User: A cysteine in a loop stands out in the otherwise helical binding site of this target, a DUF1090 domain-containing protein from Gammaproteobacteria. The binder is a nanobody.

Target: MLATTVVQAAGAEKGCMLKQQQIQKEIDYAKNYGNSYKQKGLETALANVKEHCTEASLKQEINEKIAEKQQKVNERESELKEAQANGDAKKIAKKQKKLLSAQQELDEAKKELSTYF

Starting nanobody: QVQLVESGGGLVQAGGSLRLSCAASGLTVSNYAMAWFRRAPGKEREFVAAIRRYGGRTYYADSVKGRFTISRDHAKNTVSLQMNSLRPEDTAVYYCAAAELSFAAGISRPSVYGYWGQGTRVTVSA

Structure prediction before any mutation:
Amino acid sequence: MLATTVVQAAGAEKGCMLKQQQIQKEIDYAKNYGNSYKQKGLETALANVKEHCTEASLKQEINEKIAEKQQKVNERESELKEAQANGDAKKIAKKQKKLLSAQQELDEAKKELSTYF
Amino acid sequence: QVQLVESGGGLVQAGGSLRLSCAASGLTVSNYAMAWFRRAPGKEREFVAAIRRYGGRTYYADSVKGRFTISRDHAKNTVSLQMNSLRPEDTAVYYCAAAELSFAAGISRPSVYGYWGQGTRVTVSA
Repeated sequence: MLATTVVQAAGAEKGCMLKQQQIQKEIDYAKNYGNSYKQKGLETALANVKEHCTEASLKQEINEKIAEKQQKVNERESELKEAQANGDAKKIAKKQKKLLSAQQELDEAKKELSTYF
Repeated sequence: QVQLVESGGGLVQAGGSLRLSCAASGLTVSNYAMAWFRRAPGKEREFVAAIRRYGGRTYYADSVKGRFTISRDHAKNTVSLQMNSLRPEDTAVYYCAAAELSFAAGISRPSVYGYWGQGTRVTVSA
């Protein structure tokens, strides 16, 4: 079963099934690209998910990811404020770009939570 | 294209300290489970320490608990192993490894790690 967006599946572990499908896609890509190290690591990650993923453990992992991405945004915001106080236009532009990137990562992590739940 | 490069190994007397560093390229260390393993002469690789992806929870072999600390630096994209109170039995080649492991089960097993560094030698003299 292959989906381009999150599909509501029956049962308590539909997020875990979607996670497995995502990892399988990455395995297929690594095989086609000839990257045997990444393929082996992903096959092990798939087994880890199959054996240990629950709705609670997946939600916990995604919430931890969100918290880490939020911390990164906070760091980039502080760096930007410092550059603005110094008035260095090149540093301001650089820090703005890094903040935008960190915010995009946070938004994607929040989307992931709603995607699986 | 992933590369893990260890540094910081060397010769140190028992009771001393060393700090190992693992520089990563081609991956972001916060998106991976990162671990240190070691291989003493004539022995198999043994688990030393790991830090899970996201959240920073850490895991240690019993033999190093309280003496070693694993940490991650997002700005430098590195993982470090601070080794204190070193003993002659800590003598080994130390390897950095990375895995896409979502859950901590299996984090101490070398077979779950898909990326490995070349190792850095640590020698602890009596």

How should I read the comparisons?

Reply: The structures and outcomes all come from a prediction model, so real binding may differ. Each variant is built on the running best and compared with it. Edits are always in the binder, and numbering is sequential along each chain, with no antibody scheme.

User: What do S102K and G114Q do together in CDR3?

Reply: They are predicted to be severely damaging. Beforehand, S102 only grazes the target's K19, N48, V49 and E61, and G114 its Y37 and G41. Afterwards, the nanobody has no reliable placement. A long, positive lysine may fit poorly near the target's K19, but this variant cannot separate the edits.

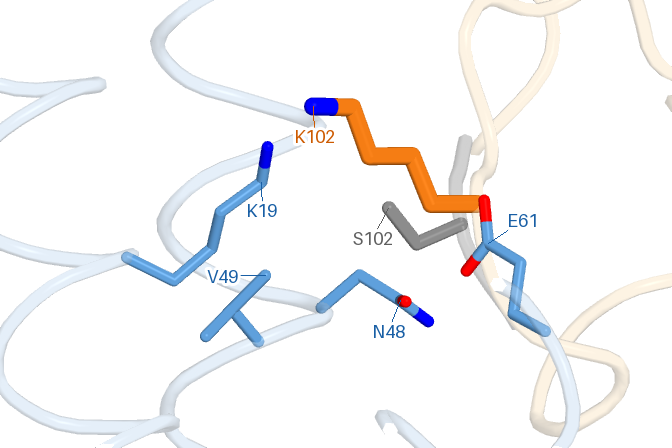
S102K beside target K19, N48, V49 and E61, with the old side chain gray, the new one orange and target residues blue. In every panel, a dashed line is a polar contact in that particular model; the text counts only contacts that most of the models share.

User: And R57Q in CDR2?

Reply: It is predicted to be tolerated, without a gain. Neither arginine nor glutamine keeps a consistent contact with the target, which probably explains why the charge matters little.

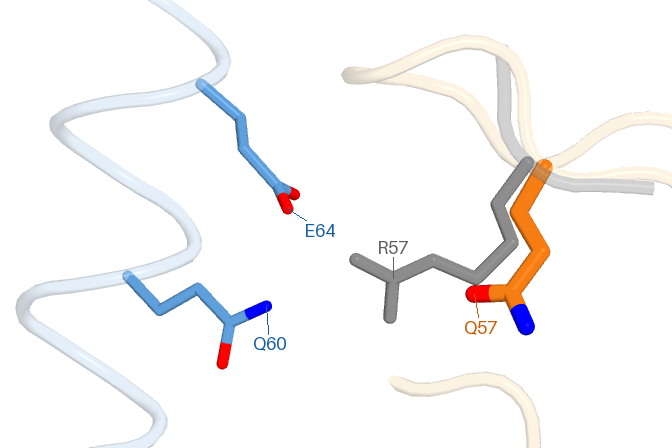
R57Q with target Q60 and E64.

User: How about E100Q with S111T, both in CDR3?

Reply: Predicted binding stays about level. E100 forms a salt bridge with the target's K38 but lies near its like-charged E26. Glutamine gives up the bridge and hydrogen bonds to E26, plausibly an even trade. Either residue at 111 just brushes the target's T44, and the binder's S30 loses its hydrogen bond to target E68.

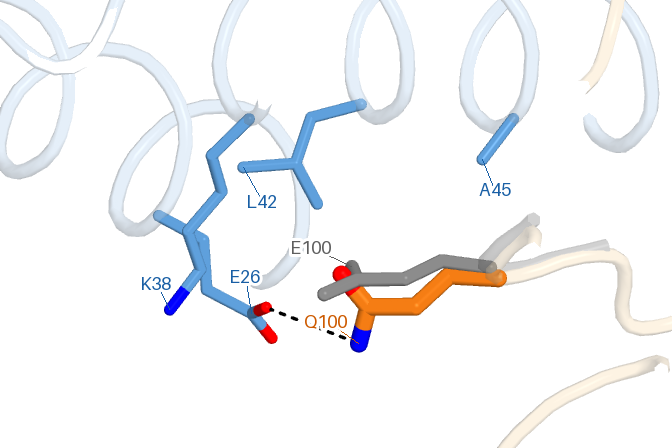
E100Q among target E26, K38, L42 and A45.

User: What happens with V112S in the same loop?

Reply: This edit is predicted to be tolerated. Valine rests against the target's T44, whereas the smaller serine hardly reaches it, so that packing seems to contribute little.

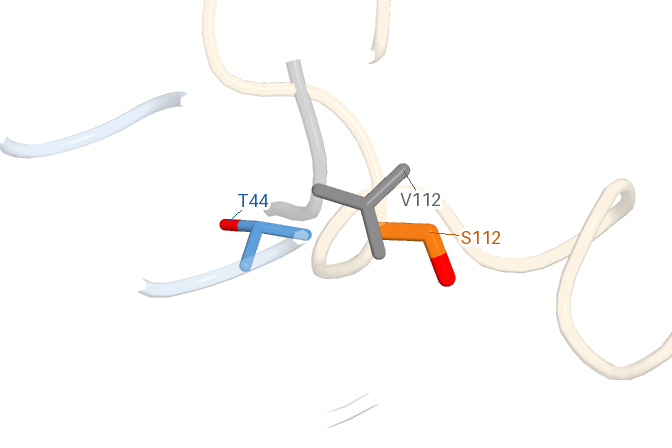
V112S next to target T44.

User: What about R52N and Y54T in CDR2?

Reply: The pair is predicted to destabilize the complex greatly. R52 starts with a salt bridge to the target's E64, and Y54 lies against its E61, E64 and K65. With both shortened, no dependable binding arrangement emerges. Losing the charge, the ring or both could be responsible.

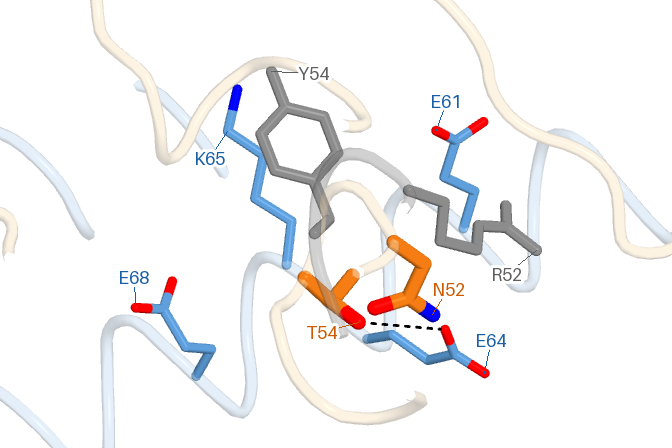
Y54T and R52N with target E61, E64, K65 and E68.

User: And E100L with F103V in CDR3?

Reply: This variant is predicted to bind more weakly, and its position on the target is uncertain. F103 ordinarily spreads across the target's N48, V49, H52, S57 and the loop cysteine, C53, with a backbone hydrogen bond to N48. Valine probably cannot cover that patch, though E100L also removes the charge that pairs with target K38.

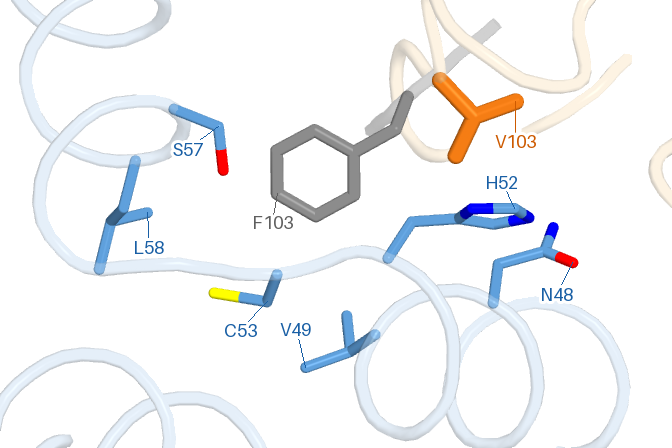
F103V facing target N48, V49, H52, C53 and S57.

User: How does A105S in CDR3 fare?

Reply: It is predicted to be neutral. Serine keeps alanine's backbone hydrogen bond to the target's N48 and its packing against H52, and adds a hydrogen bond to that histidine. The new bond may only repay the cost of taking a hydroxyl out of water. The starting design remains the running best.

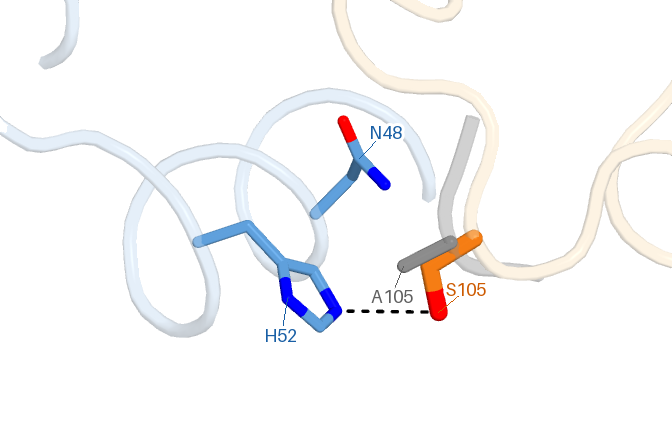
A105S with target N48 and H52.

User: What does G55L do in CDR2?

Reply: It is predicted to strengthen binding, and becomes the running best. Glycine offers a backbone hydrogen bond to the target's E68, while leucine settles against its E64, A67 and E68. Even glutamates have nonpolar stems, and with alanine these plausibly form a ledge for leucine.

Elsewhere, the binder's Y54 gains packing against target E68, and R109 a salt bridge with target E51. At target N48, L101 swaps packing for a backbone hydrogen bond, while F103 loses its own such bond. The binder's S30 also loses its bond to E68.

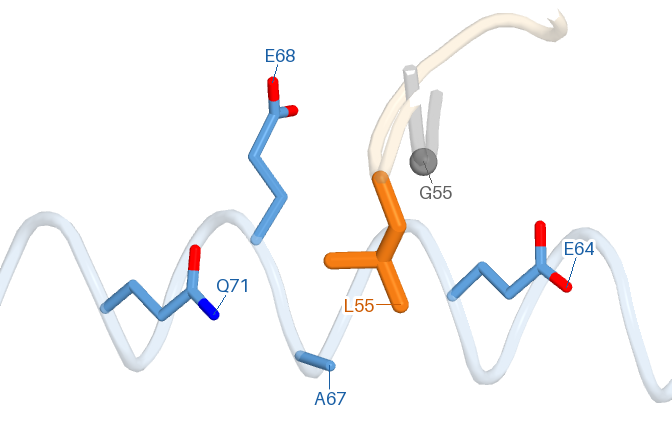
G55L beside target E64, A67, E68 and Q71.

User: What about R52Q alone?

Reply: It is predicted to be tolerated, and is not carried forward. The salt bridge to the target's E64 disappears and glutamine finds no lasting partner, while the binder's L101 picks up packing against target V49. The bridge seems dispensable here, which casts suspicion on Y54T in the earlier pair, although the background and replacement differ.

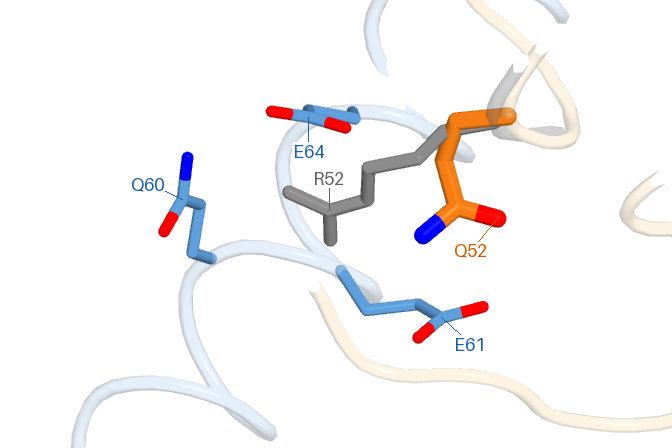
R52Q near target Q60, E61 and E64.

User: And R53Q in CDR2 with G114Q in CDR3?

Reply: Together they are predicted to stabilize the complex, and both join the running best. R53 has a salt bridge with the target's E61 but sits near its positive K19. Glutamine hydrogen bonds to E61 and packs against it without that repulsion. Where glycine scarcely makes contact, Q114 lies along the target's G41, T44 and A45 and hydrogen bonds to the G41 backbone. These small residues probably leave room for it.

The binder also gains a backbone hydrogen bond from V2 to target Y37 and packing from L101 to target E61, while E100 loses its bridge to target K38. Neither edit earns sole credit, but G114Q can evidently be accommodated, making S102K the likelier problem earlier.

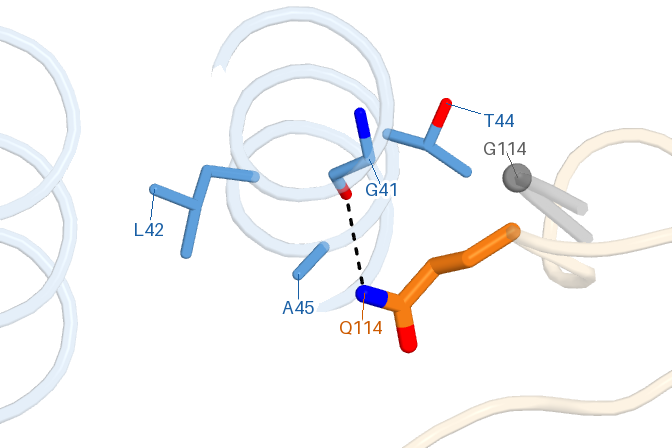
G114Q along target G41, L42, T44 and A45.

User: How does L55K compare?

Reply: It underperforms the running best in silico. Lysine keeps contact with the target's E64 but not A67 or E68, and the binder's R52 loses its salt bridge to E64. Despite the nearby acids, this spot appears to prefer nonpolar packing to a positive charge.

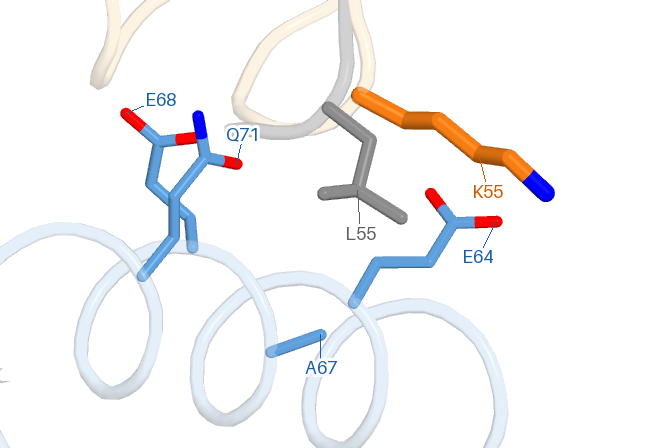
L55K with target E64, A67, E68 and Q71.

User: What about L55D with Q114I?

Reply: They are predicted to weaken binding sharply, leaving no trustworthy pose. Aspartate would put negative charge where leucine meets the target's E64 and E68, and isoleucine cannot make glutamine's side-chain hydrogen bond to target G41. Either could account for the drop.

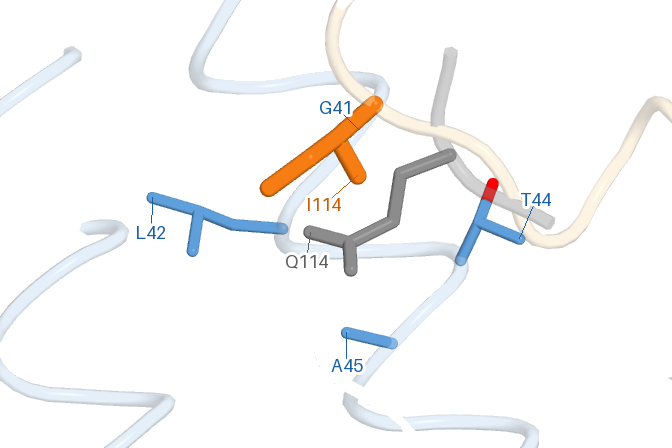
Q114I beside target G41, L42, T44 and A45.

User: And Y54N in CDR2 with Y115H in CDR3?

Reply: This variant is predicted to bind far more weakly and cannot be placed with confidence. In the running best, Y54 leans on the target's E61, K65 and E68, and Y115 on its Y37. Both replacements offer less surface, so lost packing is a plausible cause at either position.

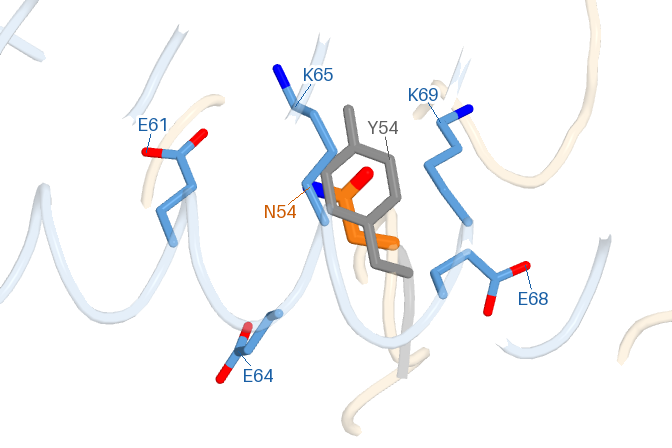
Y54N among target E61, E64, K65, E68 and K69.

User: What does Y54E do by itself?

Reply: It is predicted to be highly damaging, with no convincing bound arrangement. Glutamate removes the ring that covers the target's E61, K65 and E68, and would bring negative charge between two acids. Every variant that replaces Y54 fares much worse, including the paired ones with neutral replacements, which suggests that the ring itself matters.

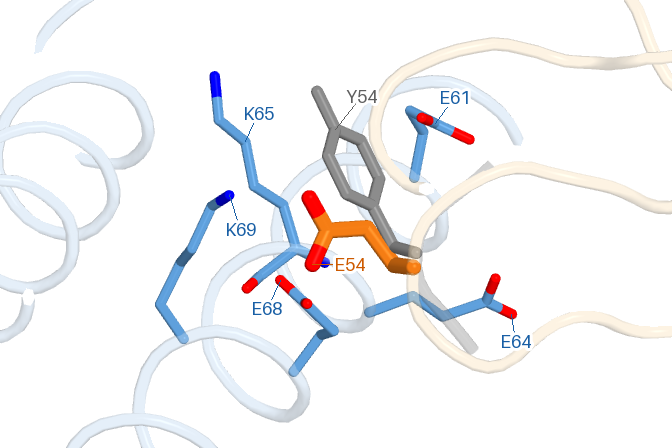
Y54E, overlaid on the earlier design's pose, with target E61, E64, K65, E68 and K69.

User: How about L101F in CDR3?

Reply: It is predicted to be tolerated, with no advantage, so leucine stays. The backbone hydrogen bond to the target's N48 persists, while packing shifts from its E61 to its K19, I23 and A45. The binder's R52 loses a salt bridge with target E61. Gains and losses may roughly cancel.

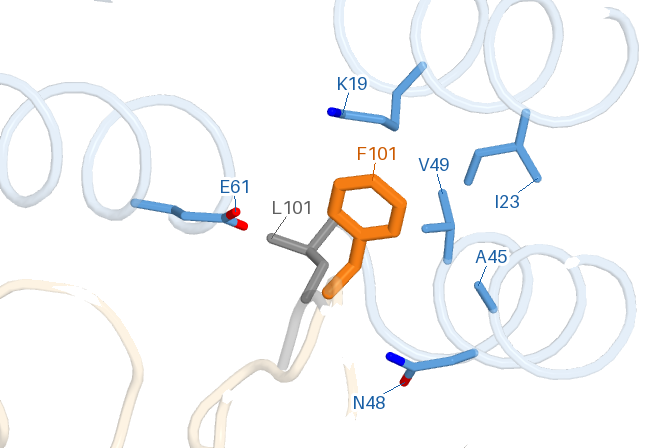
L101F amid target K19, I23, A45, N48 and E61.

User: And N31S in CDR1 with S102A in CDR3?

Reply: The pair is predicted to be advantageous, and both edits are kept. Position 31 loses its hydrogen bond to the target's K69. S102 skims the target's N48 and E61, and alanine only N48. These contacts do not explain the gain, and neither edit is tested alone.

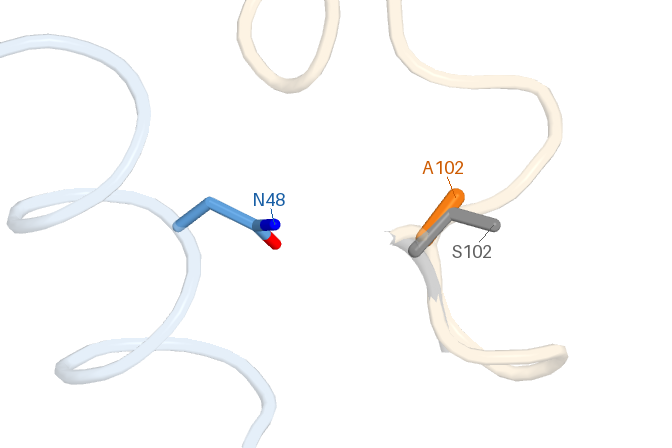
S102A next to target N48.

User: Which design is best overall?

Reply: The one carrying N31S, R53Q, G55L, S102A and G114Q. It is predicted to bind far more tightly than the start, with a confidently modelled interface.

Its sequence: QVQLVESGGGLVQAGGSLRLSCAASGLTVSSYAMAWFRRAPGKEREFVAAIRQYLGRTYYADSVKGRFTISRDHAKNTVSLQMNSLRPEDTAVYYCAAAELAFAAGISRPSVYQYWGQGTRVTVSA

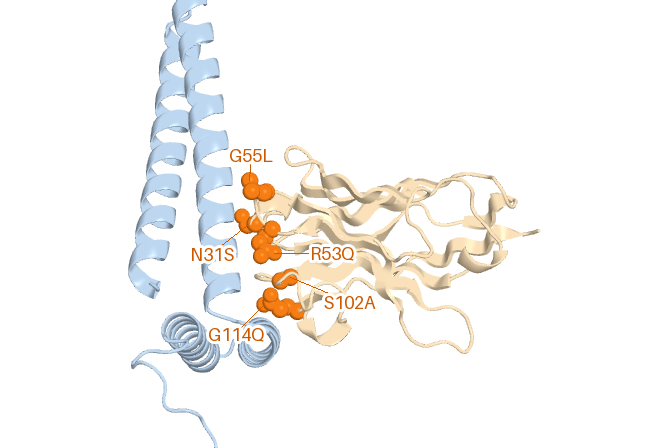
The whole final complex, with the target pale blue, the binder pale orange and side chains that differ from the start as orange spheres.

User: What does this target want from a binder?

Reply: The predictions favor covering its helices with well-fitting side chains, even where the surface is charged. In CDR2, that means tyrosine at 54 against target K65 and E68, and leucine at 55 against target E64, A67 and E68. Single edits support both.

Paired edits suggest glutamine at 53, a small residue at 102, phenylalanine at 103 over target H52, C53 and S57, and glutamine at 114 reaching the backbone of target G41. Position 101 accepts leucine or phenylalanine while its backbone bonds to target N48, and Y115 rests against target Y37.

The predictions argue against charge at 55, a smaller or acidic residue at 54 and, less certainly, lysine at 102 or a smaller side chain at 103. A polar contact alone is a poor guide: adding a hydrogen bond at 105 or removing the salt bridge at 52 leaves predicted binding about the same.